# Mutating a nanobody against a calponin-homology domain protein

The target is a calponin-homology (CH) domain-containing protein from Amphimedon queenslandica.

Target sequence: MDGPDNLLETQAGRSALRVTTTAYTKWINAHFKAAGEEELTDLFNDLRDGSKLMTLIEILTGTKLVREKGKTRNHHMINITTVIDFLQSKEKIDLVGITSSGIADGNQTLTLGLIWKLILRYQVLIIT

Starting nanobody, numbered sequentially along the chain: EVQLVESGGGLVQAGGSLRLSCVASGITDGLYSMAWYRQPPGNERDWVATIQNGGIFYADSVKGRFTVSRDNAKNTLYLQMNSLEPEDTATYYCWDQYREIWGQGTLVTVSS

The two are predicted to dock like this:
């Protein structure tokens, strides 16, 4: 599977995007189902406000993340940046190139790139 | 225990400037996500600005006039307020998002 920037450039890449999107959604929803959380139905739109992404991180790490209460795009970006900052500073995950604005806008490449980094880090921890 | 103490509020003429400070005590791991809110007289507390490692965000009403910053060596959050308008009159609170802790507030009054 290529990095996030390659998935939208070719016809083969668009087919891989659909397969990848399905696989990543299932991975998240397995965690949500096990935790009693409402499952995602639209990966790219459901993560835009940052709240479900924060829920995922809380499930994966056991930490508590505090949401901004406002509903504006700035509040969405603050929530997403809270996740990104936590992952980089506390979990030491390299998220270079993944922007809060990209996630808030539903950018498919950046959203899948973020989820891929989570799968790499936490899929191994789940096995153990 | 962690405490937040704001200072720097006062009376200022329209068009003037103020710099607010918020000192966090009892913190050993630095400031992460910090925000300024304000509560105008008789109104709800409104979001003003947030500073995080990954970004700085402003409410539309203050963008271009206010600058949030922090000094992690001093555990201090700042709000530089320029081109103040009477509508900026409020009690200003700092907020630590991770710890869910509010300061007690500092009053800013902007006279016409």
């Amino acid at each position: 599977m290529d990095g996030p920037d390659n998935l939208l450039e070719t016809q083969a890449g668009r087919s891989a995007l659909r397969v990848t999107t399905t696989a990543y959604t299932k991975w998240i929803n397995a965690h949500f189902k096990a935790a009693g959380e409402e499952e995602l139905t639209d990966l790219f739109n459901d993560l835009r406000d940052g709240s479900k992404l924060m829920t995922l991180i809380e499930i994966l790490t056991g930490t508590k993340l505090v949401r901004e209460k406002g509903k504006t795009r700035n509040h969405h970006m603050i929530n997403i940046t809270t996740v990104i900052d936590f992952l980089q500073s506390k979990e030491k995950i390299d998220l270079v190139g993944i922007t809060s604005s990209g996630i808030a806008d539903g950018n498919q490449t950046l959203t899948l790139g973020l989820i891929w980094k989570l799968i790499l880090r936490y899929q191994v921890l789940i096995i153990t | 225990e962690v405490q937040l103490v704001e200072s720097g509020g006062g009376l200022v003429q329209a068009g003037g400037s103020l710099r607010l400070s918020c000192v966090a005590s009892g913190i050993t791991d630095g400031l992460y996500s910090m925000a300024w809110y304000r509560q105008p007289p008789g109104n709800e507390r409104d979001w003003v600005a947030t500073i995080q490692n990954g970004g700085i965000f402003y409410a539309d009403s203050v963008k271009g006039r206010f600058t949030v910053s922090r000094d992690n060596a001093k555990n201090t959050l700042y709000l530089q307020m320029n081109s103040l308008e009477p509508e900026d009159t409020a009690t200003y609170y700092c907020w630590d998002q991770y710890r869910e802790i509010w300061g007690q507030g500092t009053l800013v009054t902007v006279s016409s």

Nothing here is measured in a lab: the structures are predicted, and each effect is judged by a computed score for the interface.

## Trial 1: Y98S

Tyr98, in the nanobody's CDR3, only grazes the target's Val66, and Y98S trades its ring for a small polar side chain. The mutation is predicted to be harmless but brings no gain, so the starting design remains the running best. Ser98 stays at the fringe of Val66, while the binder's Trp95 loses its packing there. The tyrosine ring seems dispensable.

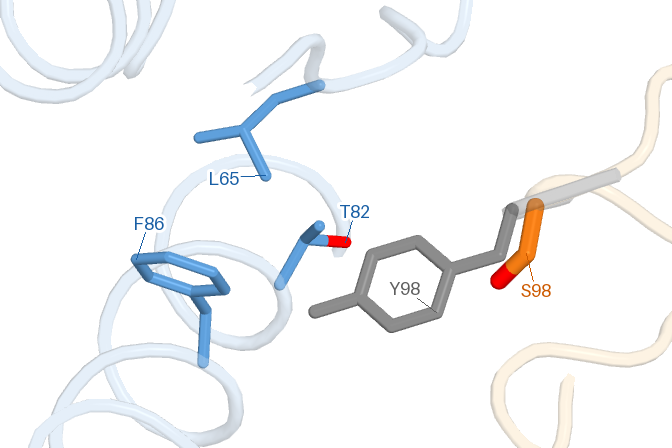
Y98S is shown with the old side chain in gray, the new one in orange, and the target's Leu65, Thr82 and Phe86 in blue. Here and below, any dashes link polar atoms that lie close in one sampled model; the description keeps to bonds found in a majority of the models.

## Trial 2: Q52D

Gln52 in CDR2 lies against the target's Ile78 and Thr81 and hydrogen-bonds to Thr82 and the backbone of Ile78. With aspartate in its place, the modelled interaction gets much weaker. No reliable binding arrangement emerges. Aspartate is shorter and, when charged, cannot donate a hydrogen bond from its side chain, so it probably fails to reproduce glutamine's bonds.

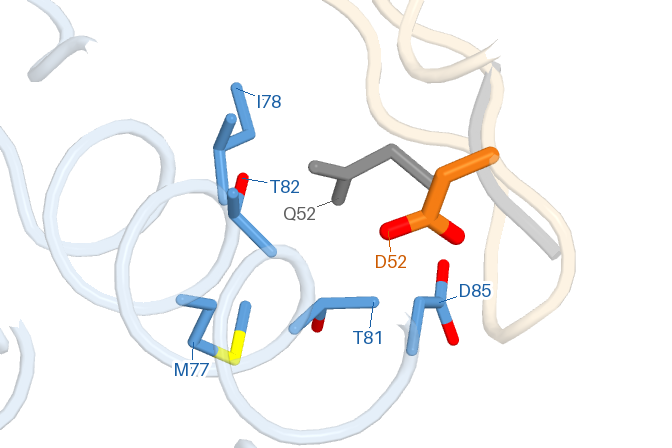
Q52D is overlaid on the earlier design's pose, near the target's Ile78, Thr81 and Thr82.

## Trial 3: F57W

F57W enlarges a CDR2 ring that rests on Met77 and Ile78 in a target helix. This is computed to be unfavorable. Trp57 keeps both contacts and also reaches the target's Asn74 and Thr81. Touching more residues need not mean a better fit, and this patch may be closely matched to the shape of phenylalanine.

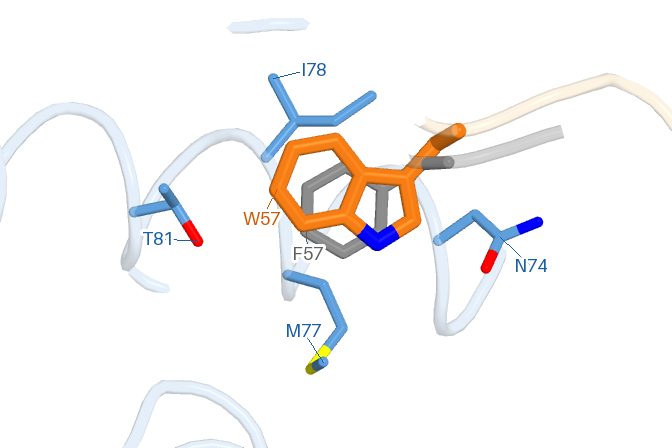
F57W appears beside the target's Asn74, Met77, Ile78 and Thr81.

## Trial 4: Y98F

This mutation removes the hydroxyl from the binder's Tyr98, which brushes the target's Val66. The variant is inferior to the running best by the score. Phe98 now settles against the target's Phe86, a contact that does not explain the decline. Since serine is tolerated, the position may prefer a side chain with a polar end.

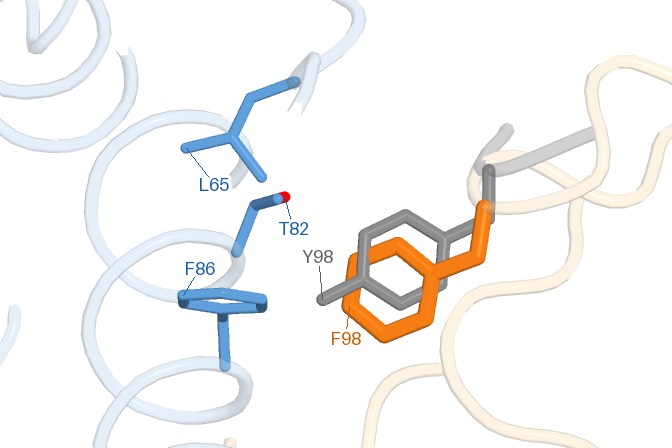
Y98F is drawn with the target's Leu65, Thr82 and Phe86.

## Trial 5: Q52Y

Tyrosine replaces the binder's Gln52, whose contacts span Ile78, Thr81 and Thr82 on the target. The change is predicted to weaken binding greatly, and the nanobody can no longer be placed with confidence. A rigid ring probably cannot fit where the slender amide makes its hydrogen bonds. Together with Q52D, this suggests that both length and bonding pattern matter.

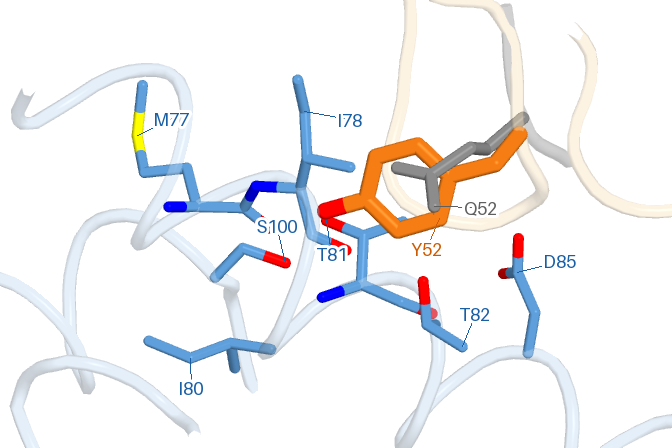
Q52Y is laid onto the earlier design's pose, among target residues including Ile78, Thr81, Thr82 and Asp85.

## Trial 6: Y32R

Tyr32 in CDR1 makes glancing contact with the target's Ser89, and Y32R puts a positive charge there. By the score, the variant is about level with the running best, and it is not kept. Arg32 sits near the target's Lys90, which is also positive. Both side chains are flexible, which may limit the cost of any repulsion.

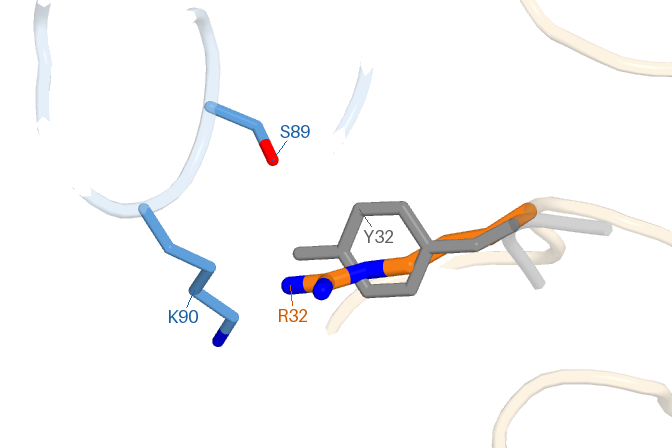
Y32R is shown next to the target's Ser89 and Lys90.

## Trial 7: Q97W

Gln97 in CDR3 links a target loop to a target helix, lying against Val66 and hydrogen-bonding to its backbone and to Thr82. Substituting tryptophan is predicted to be very harmful. The resulting complex is too uncertain to read contacts from. The bulky indole likely cannot make the same bridge and may crowd the site.

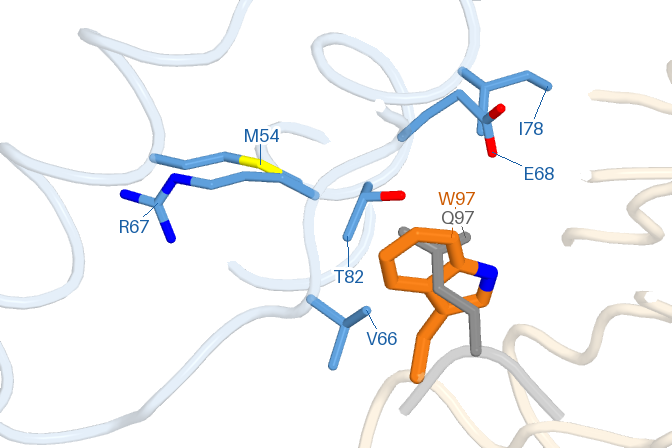
Q97W appears with target residues including Val66, Glu68, Ile78 and Thr82.

## Trial 8: G55S

G55S adds a small side chain to Gly55 in CDR2, which scarcely meets the target's Thr81. The result is computed to be strongly unfavorable, with no dependable placement of the binder. Glycine can adopt backbone angles that strain other residues, so it may shape the turn that presents the binder's Asn53 and Gly54 backbone to the target's Asp85.

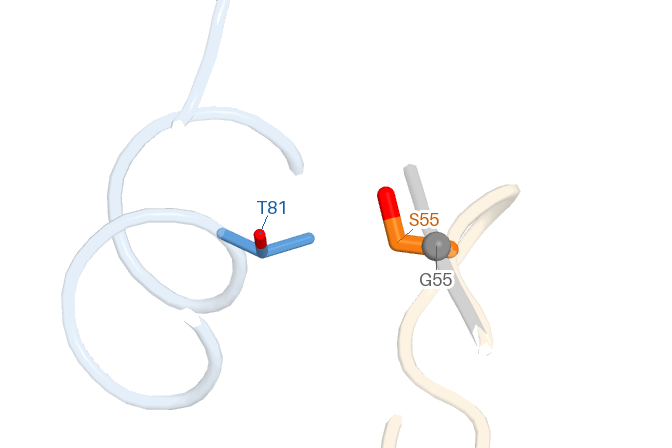
G55S is superposed on the earlier design's pose, beside the target's Thr81.

## Trial 9: G55D

The same binder glycine, at the edge of the target's Thr81, now becomes aspartate. This variant is far inferior by the score, and its position on the target is unresolved. Neutral serine fares similarly, so the loss of glycine is a likelier cause than the added charge.

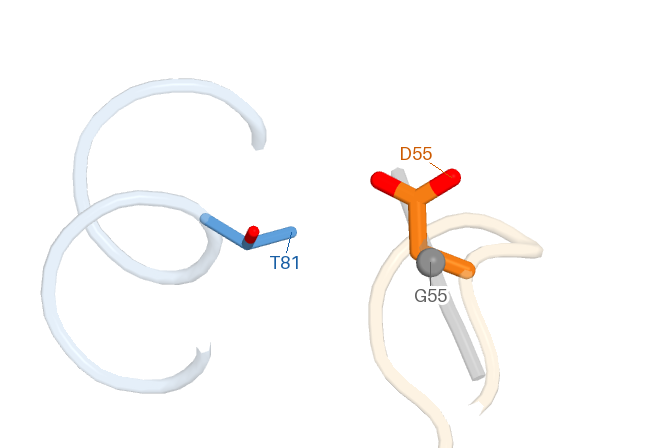
G55D is set onto the earlier design's pose, with the target's Thr81 drawn.

## Trial 10: Y98K

Lysine, long and positively charged, replaces the CDR3 residue Tyr98, which only skims the target's Val66. The mutation is predicted to strengthen binding, and the Y98K design becomes the running best. Lys98 has the same marginal contact with Val66, so the contacts do not account for the gain. A preference for a flexible, water-friendly side chain would fit the serine and phenylalanine results too.

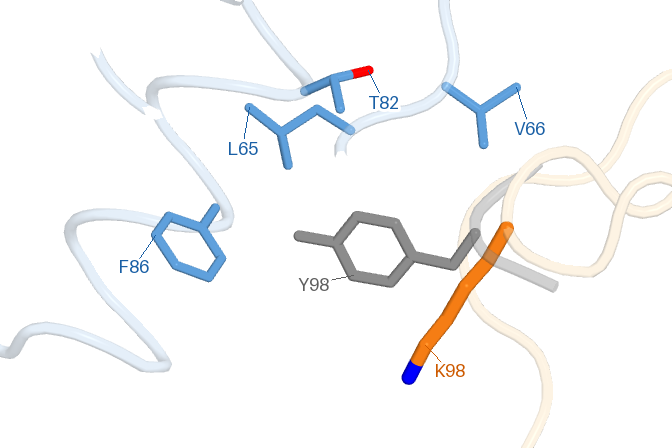
Y98K is shown with the target's Leu65, Val66, Thr82 and Phe86.

## Trial 11: Y32N

With Y98K carried forward, the binder's Tyr32 has no consistent target contact, and Y32N shortens it to a small amide. The modelled interaction gets far weaker, leaving no trustworthy arrangement of the two chains. Lost contacts cannot explain this. Arginine is tolerated in the starting design, so a large side chain here may help support the binding loops.

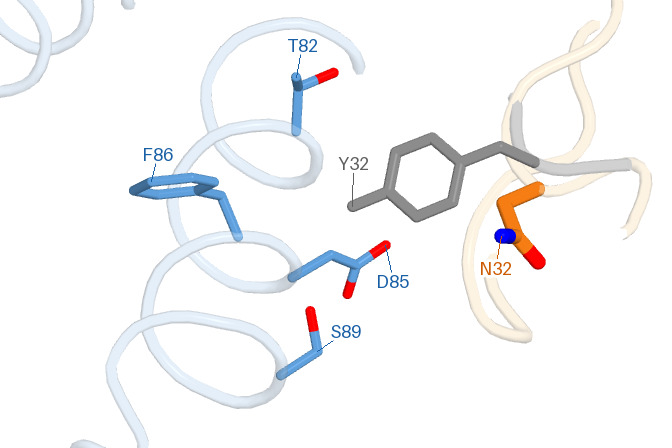
Y32N is overlaid on the earlier design's pose, near the target's Thr82, Asp85, Phe86 and Ser89.

## Trial 12: Y58I

Tyr58 in CDR2 hydrogen-bonds through its backbone to the target's Asn74, and Y58I gives it a branched aliphatic side chain. This is predicted to be helpful, so the running best now carries Y98K+Y58I. Ile58 keeps the backbone bond, while elsewhere the binder's Lys98 comes near the like-charged Lys90 of the target. Neither observation explains the gain. Isoleucine favors extended strands and may steady the backbone that meets Asn74.

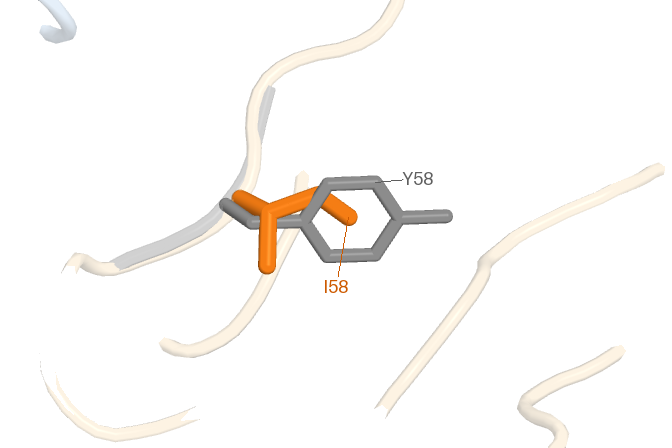
Y58I is shown with no target residue close enough to be drawn.

## Trial 13: G55Y

G55Y places a large aromatic ring at the binder's Gly55, which lightly touches the target's Thr81. A large loss of binding is predicted, and the complex has no well-defined geometry. Bulk could contribute, but small replacements are also costly, which points again to a backbone shape that needs glycine.

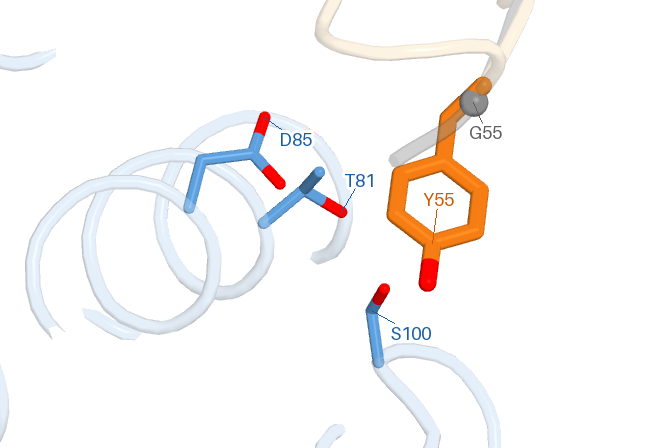
G55Y is laid onto the earlier design's pose, with the target's Thr81, Asp85 and Ser100.

## Trial 14: E100Q

Glu100 in CDR3 leans on the target's Val66, and E100Q removes its charge while nearly preserving its shape. The mutation is computed to be highly unfavorable. No new contacts can be assigned with confidence. The negative charge may complement the target's nearby Lys64, although the running best shows no salt bridge between them.

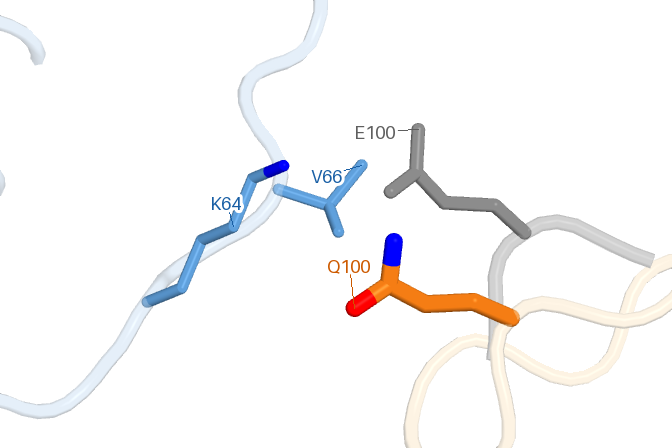
E100Q appears alongside the target's Lys64 and Val66.

## Trial 15: F57Y

F57Y adds a hydroxyl to the binder ring that covers the target's Met77 and Ile78. By the score, the variant is far inferior to the running best, and no convincing docking is found. The hydroxyl may lack room or a bonding partner beside this hydrophobic patch. As with tryptophan, extending the ring seems to spoil the fit.

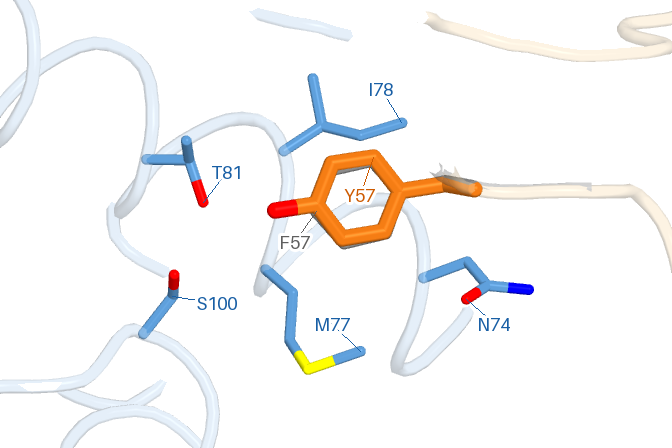
F57Y is superposed on the earlier design's pose, near the target's Asn74, Met77, Ile78 and Thr81.

## Trial 16: G55N

Asparagine takes the place of the binder's Gly55, just within reach of the target's Thr81. This is predicted to be severely harmful, and the binding mode becomes uncertain. Asparagine is often the best substitute for glycine in tight turns, so the result suggests that this turn has little tolerance for any side chain.

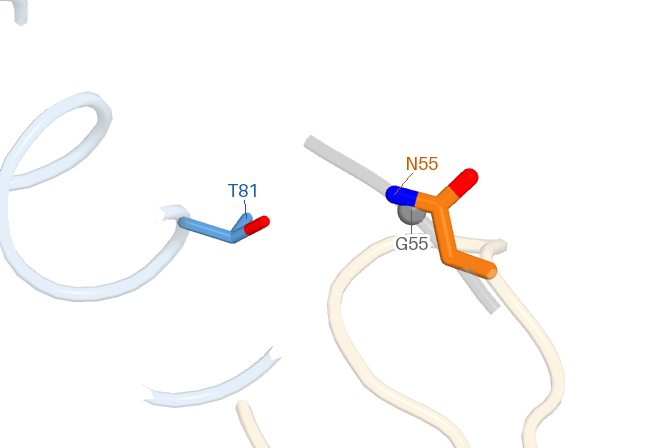
G55N is drawn next to the target's Thr81.

## Trial 17: F57L

F57L puts a smaller hydrophobic residue where the binder's Phe57 meets the target's Met77 and Ile78. The modelled interaction becomes much weaker, with no credible placement of the nanobody. Hydrophobicity alone appears insufficient. Taken with tryptophan and tyrosine, leucine suggests that the site suits a flat, nonpolar ring of phenylalanine's size.

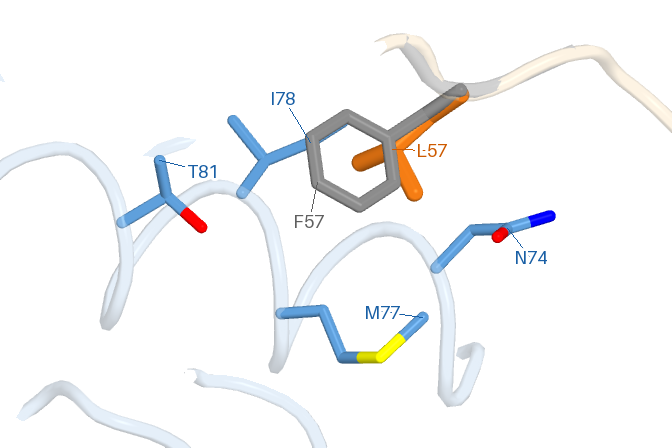
F57L is set onto the earlier design's pose, beside the target's Asn74, Met77, Ile78 and Thr81.

## Trial 18: I58H

Histidine replaces the binder's Ile58, whose backbone hydrogen-bonds to the target's Asn74. The mutation is predicted to weaken binding, so isoleucine stays. His58 retains the bond, leaving the difference unexplained by contacts. Isoleucine's advantage over both histidine and tyrosine is consistent with a branched side chain stabilizing the local strand.

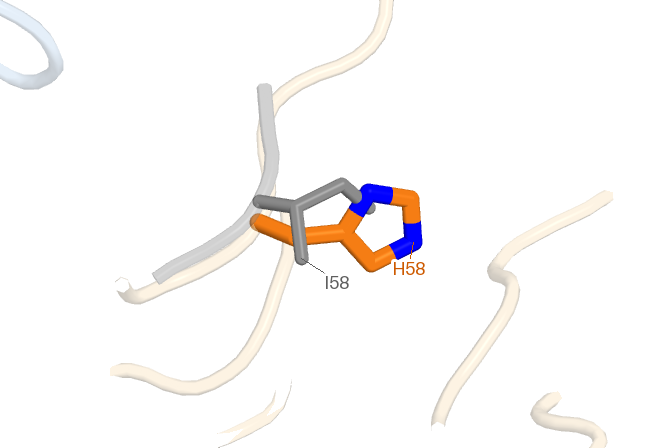
I58H is shown without target residues, as none lies near enough to draw.

## The resulting design

The best design overall is Y58I+Y98K, which is far superior to the starting nanobody by the score.

Final sequence: EVQLVESGGGLVQAGGSLRLSCVASGITDGLYSMAWYRQPPGNERDWVATIQNGGIFIADSVKGRFTVSRDNAKNTLYLQMNSLEPEDTATYYCWDQKREIWGQGTLVTVSS

Its interface is predicted with moderate confidence. The binder's Tyr32 now hydrogen-bonds to the target's Lys90, and the starting salt bridge from the binder's Asp29 to that lysine is no longer seen. Neither retained mutation forms a new attractive contact of its own, so their computed benefits are probably indirect.

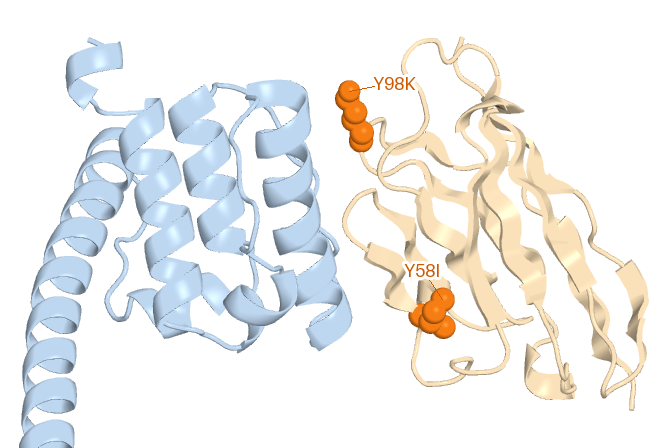
The whole final complex is shown with the target in pale blue, the binder in pale orange, and the side chains that differ from the start as orange spheres.

## What this target wants from a binder

The predictions favor a binder that covers the target's helical surface around Ile78. The nanobody does this with Trp47, Thr50, Gln52 and Phe57, and at position 57 phenylalanine is preferred to larger, more polar or aliphatic alternatives. Glutamine is favored at binder positions 52 and 97, where it hydrogen-bonds to both the target's backbone and its Thr82. On the neighboring target loop, Val66 is met by the binder's Trp95, Gln97 and Glu100, and the charge of Glu100 appears important. The binder's Tyr37 adds a hydrogen bond to the target's Glu68, although Tyr37, Trp47, Thr50 and Trp95 are untested by mutation.

Around these contacts, the predictions favor glycine at binder position 55, isoleucine at 58, lysine at 98 and a large residue at 32. They argue against replacing the glutamines with aromatics, shortening Gln52 to aspartate, neutralizing Glu100, putting phenylalanine at 98 or adding a side chain at 55. Extra contact alone is a poor guide here, since the computed gains come from side chains that hardly meet the target.